# An antibody Fv against an Aliarcobacter butzleri acyltransferase

A loop proline is the most distinctive residue of this site on an acyltransferase from Aliarcobacter butzleri: a small nonpolar patch amid charged and polar side chains. The effects described here are what a structure prediction model expects, so neither structures nor outcomes are measured, and real binding may differ.

Target: MLNKLNRKNGVNIKPGFYCVVGANISCGNNVNLNDTKIIDYGKVIIGDNVKFSGDNLILTSNHDIKDFNIVNIENVEIESNVWITYRCIILPGVKIGENSIIGAGSVVTKNIPANVIAAGNPCRVIKEIEK

Starting binder: VH: EVQLQESGPSLVKPSQTLSLTCSVTGDSVSSQRRSWIRKFPGNKLEYMGYIKSDGGTYYHPSLKSRISITRDTSKNQHYLQLSSVTTEDTATYYCANANLNYWGEGTLVTVSA VL: DIVLTQSPATLSVTPGDSVSLSCRASQSVGDLLHWYQQKSHESPRLLIKYADQLASGIPSRFSGSGSGTDFTLSINSVETEDFGMYFCQQLDSDPWTFGGGTKLEIK

In silico complex, binder last:
Amino acid sequence: MLNKLNRKNGVNIKPGFYCVVGANISCGNNVNLNDTKIIDYGKVIIGDNVKFSGDNLILTSNHDIKDFNIVNIENVEIESNVWITYRCIILPGVKIGENSIIGAGSVVTKNIPANVIAAGNPCRVIKEIEK
Amino acid sequence: EVQLQESGPSLVKPSQTLSLTCSVTGDSVSSQRRSWIRKFPGNKLEYMGYIKSDGGTYYHPSLKSRISITRDTSKNQHYLQLSSVTTEDTATYYCANANLNYWGEGTLVTVSA
Amino acid sequence: DIVLTQSPATLSVTPGDSVSLSCRASQSVGDLLHWYQQKSHESPRLLIKYADQLASGIPSRFSGSGSGTDFTLSINSVETEDFGMYFCQQLDSDPWTFGGGTKLEIK
């Protein structure tokens, strides 16, 4: 599984980790993917020191609402030092800014700025991380 | 208390490189992304770009061929360089933190022969 | 680039009036919109973050509302210190962009 990923050093997975392609996933150093499910028909770009606490899902594709035979692919980007906690869903096209924390149970439908704590469904910024 | 302060020449000749320094106190320059914004005569604001905690950069597409944002962690400073300036680059230049809740005082740079 | 259109361009009011300023985005930015105040010879000051969250140290007479493409900054009972420029800024998509501003001036 890990040998299919475009990754640097210190990338870890646990039982339950799943990806569709693998080759569309790129990771920097010291990434804990845990048991994350990654539907990587599009690119999933993960920086350094990113942590997933468990039971998370990353999506890169949707069917078109008006024509189910059309699949829309959008990449996901998770910048360095992001912590995605438990049972979060990250939708296609989302960029999560560096140093941010995504609270448990969140559905991330839009980009998340850097240096924030965000949570909810839809995920919203709760507070900024000072320093 | 976090403070940001711009410094550099107030007058630059056309075709030269504009070089500005942002000095950061109360926080590490590498703890978050650091931004440059400029305000043109007539109150138009333009977000120029940033340098991330990991050293990666983003530049506004219209500036991409002329802009460089760098930093020096030992001096706790980040820098803007804008090459090949014209009179259209006359503006007040600000540095700011990641989400633009702290801004420097701004420095007016006039590009004139 | 996402274009932010602010209206009116100028708003003349008497202290004590309540006012609303508009910002419209050319495409949805969700709730990723900030409002700034800028007085003459000063740096922009963050007033409202993420459409409706009051920034630290900002008086409660300021409030924000809206999502998607239509956003409003409201000032309840304008004070003399409130006169100056107001800008909206989206942080949904690179490049981040600013509105053209609304000037709040004394009548």
């Amino acid at each position: 599984m890990l040998n299919k990923l475009n990754r640097k050093n210190g990338v870890n997975i646990k039982p339950g980790f799943y990806c569709v392609v693998g080759a569309n996933i790129s990771c920097g150093n010291n990434v804990n993917l845990n048991d994350t499910k990654i539907i990587d028909y599009g690119k999933v770009i993960i920086g350094d020191n990113v942590k997933f606490s468990g039971d998370n899902l990353i999506l890169t594709s949707n069917h078109d609402i008006k024509d189910f035979n059309i699949v829309n692919i959008e990449n996901v980007e998770i910048e360095s030092n992001v912590w995605i906690t438990y049972r979060c869903i990250i939708l296609p096209g989302v960029k999560i800014g560096e140093n941010s924390i995504i609270g448990a149970g969140s559905v991330v439908t839009k980009n998340i700025p850097a240096n924030v704590i965000a949570a909810g469904n839809p995920c919203r910024v709760i507070k900024e991380i000072e320093k | 208390e976090v403070q940001l302060q711009e410094s550099g020449p107030s007058l630059v000749k056309p075709s030269q490189t504009l070089s500005l320094t942002c000095s950061v106190t109360g926080d590490s320059v590498s703890s978050q992304r650091r931004s440059w914004i400029r305000k043109f005569p007539g109150n138009k604001l333009e977000y120029m770009g940033y340098i991330k905690s990991d050293g990666g950069t983003y530049y506004h597409p219209s500036l991409k061929s002329r802009i460089s944002i760098t930093r020096d962690t030992s001096k706790n400073q980040h820098y803007l360089q804008l090459s090949s300036v014209t009179t259209e680059d006359t503006a007040t230049y600000y540095c700011a933190n990641a989400n633009l809740n702290y801004w420097g005082e701004g420095t007016l740079v006039t590009v004139s022969a | 680039d996402i274009v932010l259109t602010q209206s009116p361009a100028t708003l003349s009011v008497t202290p004590g009036d309540s006012v609303s300023l508009s910002c419209r985005a050319s495409q949805s930015v969700g709730d990723l919109l900030h409002w700034y105040q800028q007085k003459s010879h000063e740096s922009p000051r963050l007033l409202i973050k993420y459409a409706d969250q009051l920034a630290s140290g900002i008086p409660s007479r300021f409030s924000g509302s809206g999502s998607g493409t239509d956003f409003t900054l409201s000032i309840n009972s304008v004070e003399t210190e409130d006169f100056g420029m107001y800008f909206c800024q989206q942080l949904d998509s690179d490049p981040w962009t600013f509105g053209g501003g609304t000037k709040l001036e004394i009548k």

Numbering is sequential along each chain. Binder residues carry VH or VL, and all others belong to the target. The proline is P113, and each variant is built on the best design so far, called the reference.

## The rim and the proline patch

The first variant combines VH S31->D in CDR-H1 with VL L91->F in CDR-L3. The serine's backbone hydrogen-bonds to N99, and the leucine rests against P113. Predicted affinity for the target decreases. Both new residues keep those contacts, but VH D54 now sits near the like-charged D48, VL D52 loses its salt bridge to R124, and VH D27 leaves K131. Added charge or bulk could be responsible.

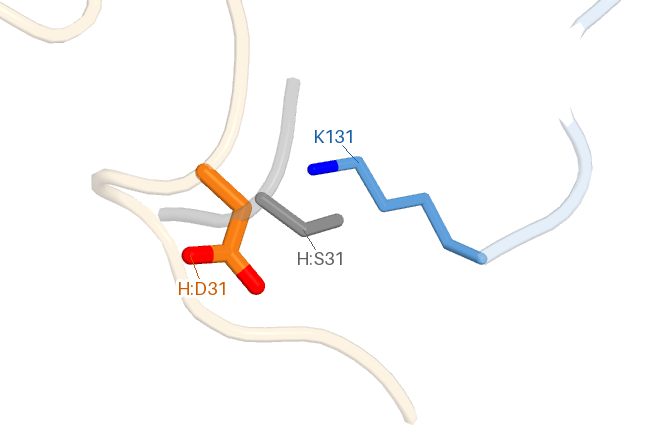
VH S31->D near K131, with the old side chain gray, the new one orange and target residues blue. Dashes in these pictures mark polar contacts in a single prediction; some don't hold up in repeat predictions, and the text doesn't count them.

VL Y50->Q changes a CDR-L2 tyrosine that lies against P113 and V125 and hydrogen-bonds to E128. Against the reference, it ranks far lower for predicted binding. The model cannot place the binder reliably. Glutamine can still hydrogen-bond, so the missing ring is the likely problem.

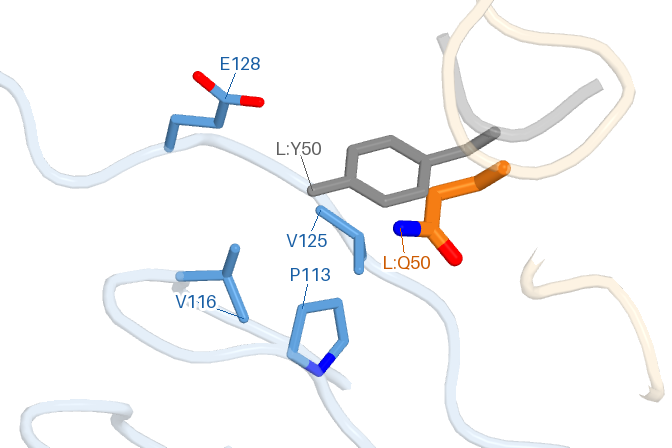
VL Y50->Q with P113, V116, V125 and E128.

Next come VH Y58->F, at a CDR-H2 position without steady target contact, and VL D92->N, where the CDR-L3 backbone hydrogen-bonds to N111. Together they boost predicted binding, and this becomes the reference. VL N92 adds a side-chain hydrogen bond to N111, and VL D31 gains a salt bridge to K110, though VH D27 slips from K131. An amide can donate as well as accept hydrogen bonds, which may suit N111. VH F58 stays out of contact, but its contribution is not tested separately.

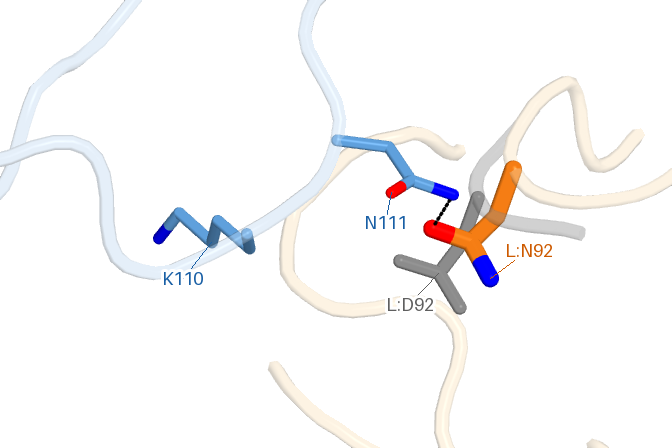
VL D92->N with K110 and N111.

In CDR-L1, VL G30->A replaces a glycine that grazes K110, and VL L32->I replaces a leucine nestled against N111 and P113. The pair is expected to weaken binding greatly. No dependable pose emerges. Either the added methyl or the shifted branch could disturb the loop's fit.

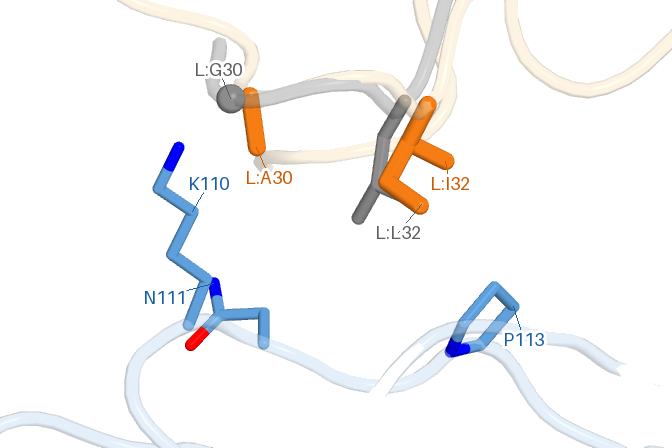
VL G30->A and VL L32->I with K110, N111 and P113.

## The heavy-chain loops and the light-chain center

VH S31->P comes with VH N99->A in CDR-H3. The serine's backbone bonds to N99 and N115, while VH N99 bonds to the backbone of A114. Here, predicted binding worsens. The new residues only brush K131 and E128, respectively, and the binder shifts. VH R33 and VH K52 lose their salt bridges to E79, and new contacts, including VH K52 with E98, apparently fail to compensate. Proline constrains the backbone and alanine lacks the amide, so either could cost hydrogen bonds.

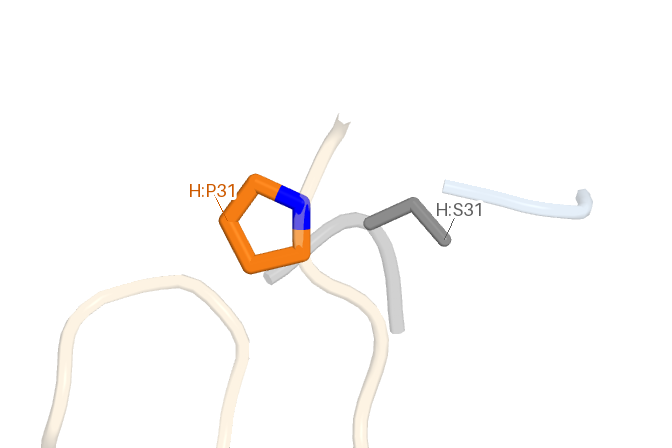
VH S31->P, with the old binder laid onto the new pose and no target residue close enough to draw.

VH D54->N alters a CDR-H2 aspartate that hydrogen-bonds to S80 but sits near the like-charged E98. With it comes VL L32->M, at the leucine touching N111 and P113. Computed affinity drops sharply. VH N54 only skims S80 and E98, and VL M32 keeps P113 but loses N111. Any relief from charge repulsion seems outweighed by these losses, which cannot be weighed separately.

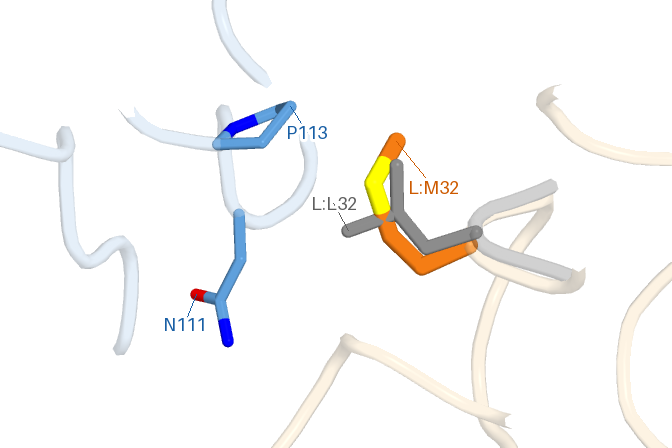
VL L32->M with N111 and P113.

VL Y50->L returns to the tyrosine, which in this reference lies against P113, V125 and E128, hydrogen-bonds to E128, and bonds through its backbone to R124. This variant ranks far below the reference for modelled binding. Its placement is uncertain, suggesting that hydrophobicity alone cannot replace a flat ring with a polar tip.

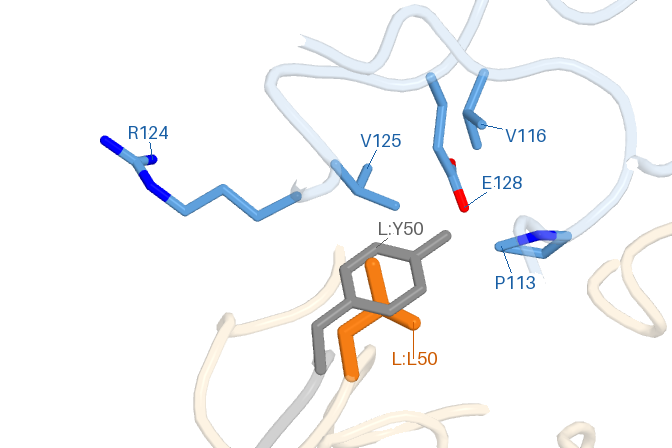
VL Y50->L with P113, V116, R124, V125 and E128.

VH Y102->V changes a CDR-H3 residue with no steady contact, while VL K49->Y removes a framework lysine salt-bridged to E128. In this binder, the pair greatly reduces predicted binding. The model settles on no reliable complex. Losing the charge pair is a plausible cause, but the valine could also reshape CDR-H3.

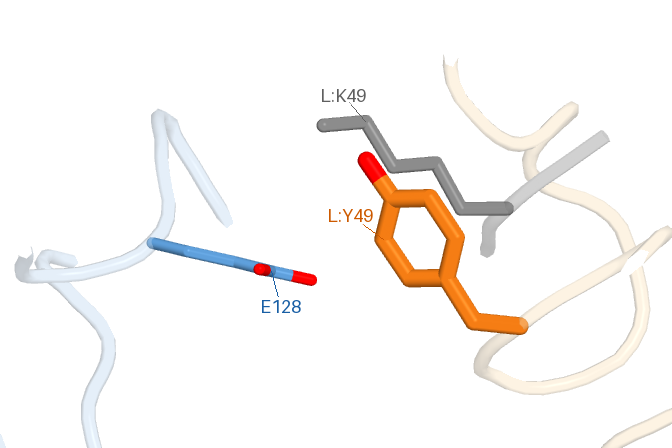
VL K49->Y with E128.

## The light-chain loops, from the proline to K95

VL L32->Q puts an amide in place of the leucine against N111 and P113. My reading of the prediction is that it weakens binding severely. No trustworthy pose results, perhaps because a flexible polar chain covers the proline poorly.

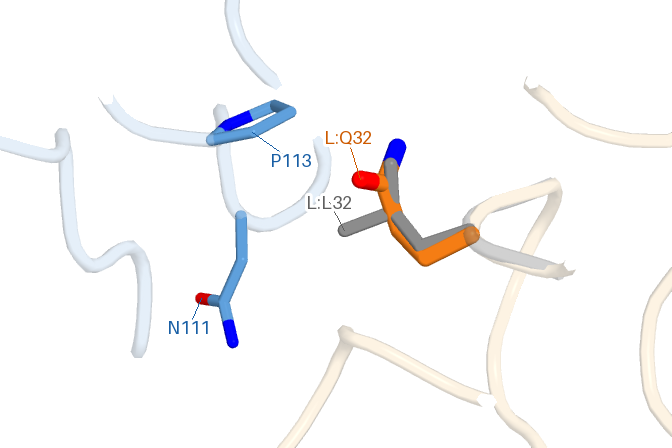
VL L32->Q with N111 and P113.

VL D94->L replaces the CDR-L3 aspartate that forms a salt bridge with K95. With this substitution, modelled binding worsens greatly. The binder adopts a different pose, with the leucine just reaching E98. The charge pair probably helps set this design's orientation.

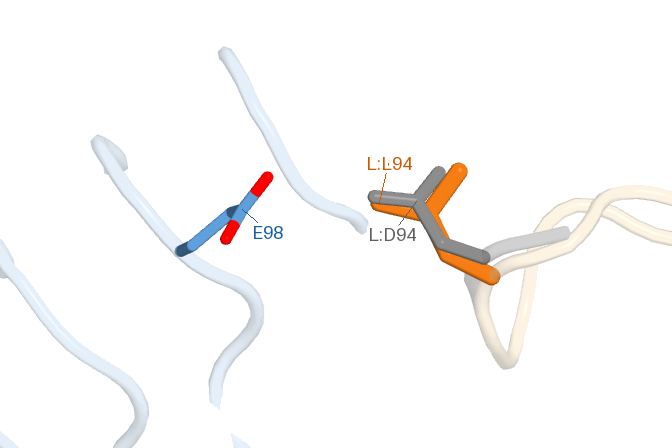
VL D94->L with E98, the old binder laid onto the new pose.

VL L32->I now appears alone, again at the contact with N111 and P113. Predicted affinity falls steeply. The pose is unreliable, so isoleucine is enough to do this without VL G30->A. Since it matches leucine in size and hydrophobicity, shape seems to be what counts.

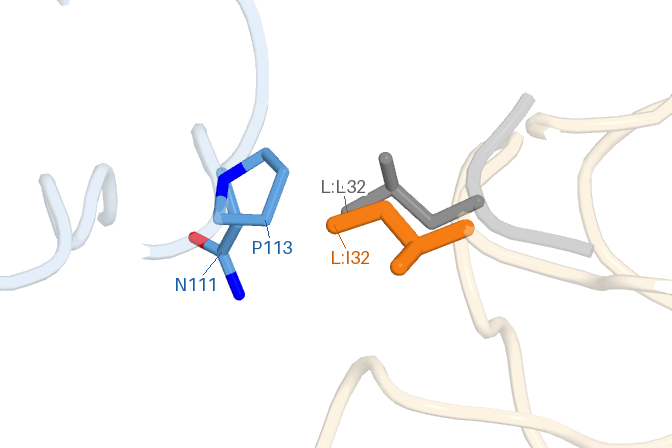
VL L32->I with N111 and P113.

VL Y50->N puts a short amide where the tyrosine spans P113, R124, V125 and E128. Benchmarked against the reference, it ranks far lower for predicted binding. The model finds no convincing placement. Asparagine presumably offers neither the ring's surface nor its reach.

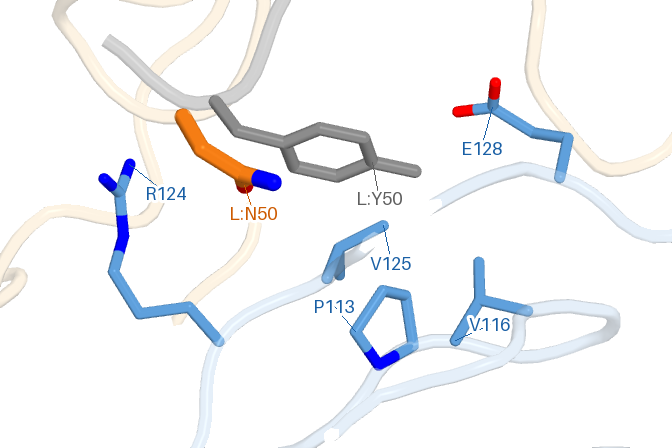
VL Y50->N with P113, V116, R124, V125 and E128, the variant laid onto the earlier design's pose.

## Around the glutamates E79, E98 and E128

VH K52->R changes the CDR-H2 lysine that pairs with E79 and leans on E98, and VL Y50->K changes the tyrosine over P113, V125 and E128. Together they sharply reduce computed binding. The complex is poorly defined. Lysine could in principle pair with E128, but the earlier variants make the lost ring the likelier cause, leaving the arginine's effect unknown.

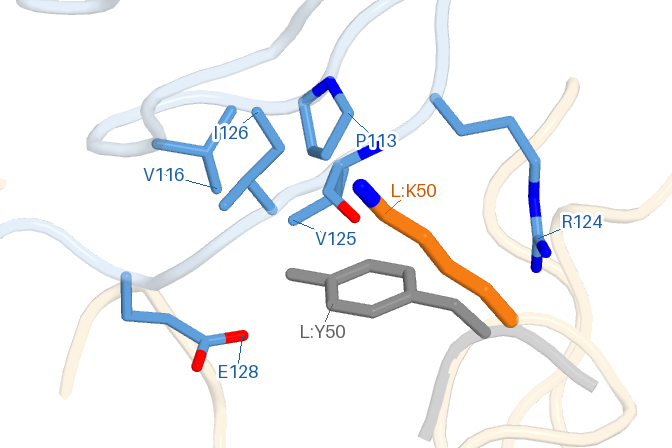
VL Y50->K with P113, V116, R124, V125, I126 and E128, the variant laid onto the earlier design's pose.

VH N101->M changes a CDR-H3 asparagine that bonded to E128 at the start but has no steady contact in the reference. Going by the model, it strengthens binding, and the variant becomes the reference. Methionine settles against E128. A glutamate has nonpolar carbons beneath its charge, and a long, flexible side chain may cover them well.

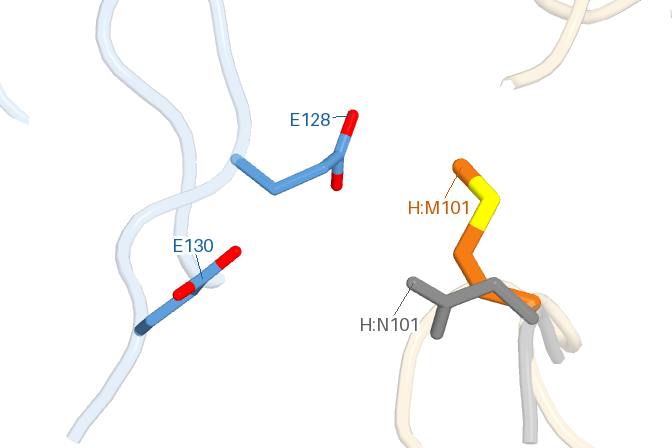
VH N101->M with E128 and E130.

VH R33->K shortens the CDR-H1 arginine salt-bridged to E79, while VL Y50->G strips away the side chain touching P113, V125 and E128. For this pair, predicted binding worsens drastically. No pose can be trusted. Removing the tyrosine could explain that, although the lysine is not isolated.

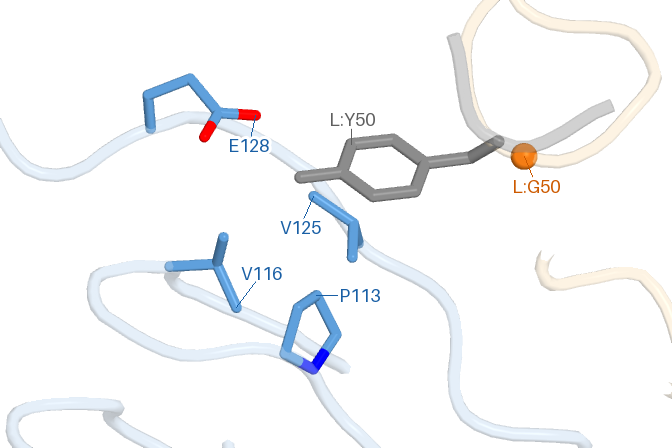
VL Y50->G with P113, V116, V125 and E128, the variant laid onto the earlier design's pose.

VH S53->T alters a CDR-H2 serine that bonds to N99 and, through its backbone, to E98. It comes with VL S93->I, at a CDR-L3 position lacking steady contact. Predicted affinity is roughly maintained, so the reference stays. Threonine keeps the backbone bond and trades N99 for hydrogen bonding and packing with E98, which also gains a salt bridge from VH R33. VL I93 stays clear of the target. The exchange of contacts appears to be about even.

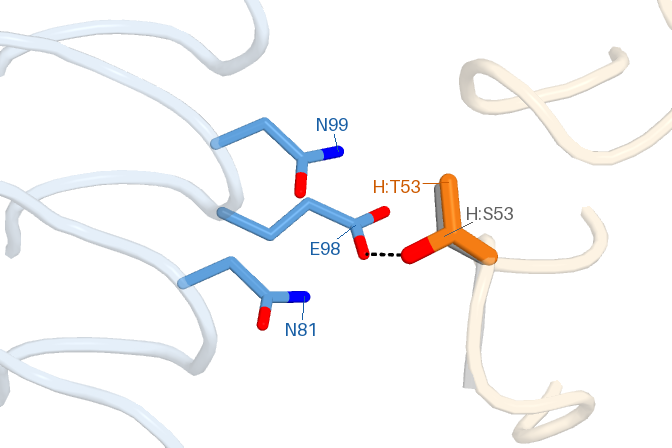
VH S53->T with N81, E98 and N99.

VH D27->Q replaces a CDR-H1 aspartate that grazes K131, and VH R33->K again replaces the arginine paired with E79. This variant ranks above the reference for predicted binding and takes its place. VH Q27 only brushes E130 and K131, while VH K33 gives up E79 and lightly touches E98. These contacts do not explain the gain. The result does point further toward VL Y50->G as the cause of the earlier drop.

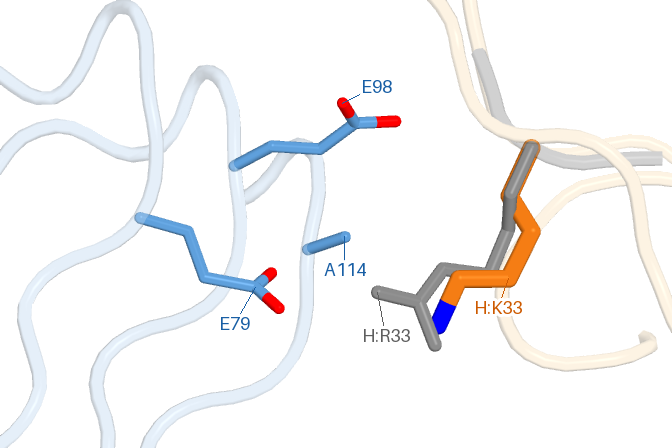
VH R33->K with E79, E98 and A114.

## The whole interface

That variant is the best overall, carrying VH D27->Q, VH R33->K, VH Y58->F, VH N101->M and VL D92->N. It ranks far above the start for predicted binding, and its interface is modelled with confidence.

Final binder: VH: EVQLQESGPSLVKPSQTLSLTCSVTGQSVSSQKRSWIRKFPGNKLEYMGYIKSDGGTFYHPSLKSRISITRDTSKNQHYLQLSSVTTEDTATYYCANANLMYWGEGTLVTVSA VL: DIVLTQSPATLSVTPGDSVSLSCRASQSVGDLLHWYQQKSHESPRLLIKYADQLASGIPSRFSGSGSGTDFTLSINSVETEDFGMYFCQQLNSDPWTFGGGTKLEIK

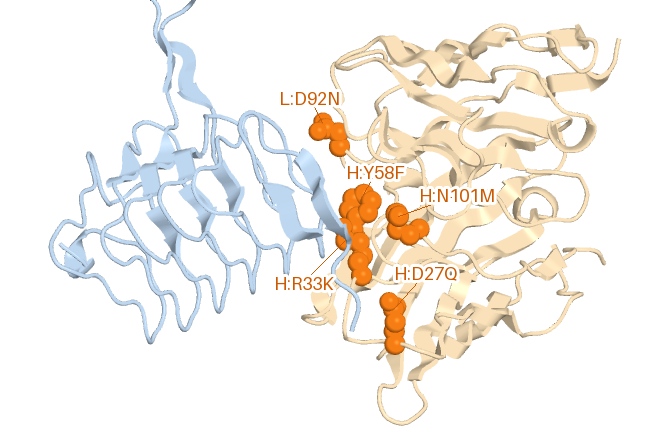
The final complex, with the target pale blue, the binder pale orange and side chains that differ from the start as orange spheres.

The predictions favor a closely fitted center around P113: tyrosine at VL 50, reaching across V125 to E128, and leucine at VL 32, against N111 and P113. Every variant replacing either fares far worse, even with isoleucine for the leucine, though no other aromatic is tried at VL 50. Nearby, they favor methionine at VH 101 against E128 and, on paired evidence, asparagine at VL 92 for N111.

Around that center, the final model uses polar and charged partners. VH K52 pairs with E79, VL D31 and VL D52 pair with R124, VH S53 bonds to E98 and N99, and VH N99 and VL Q53 bond to the target's backbone. Threonine appears tolerated at VH 53, and the salt bridge from VH 33 to E79 seems dispensable.

The predictions argue against leucine in place of VL D94 and, less directly, against giving up VL K49, although neither salt bridge features in the final model. They also disfavor the variants that put aspartate or proline at VH 31, remove the amide of VH N99 or neutralize VH D54, with the caveat that each of those substitutions is tested only alongside another.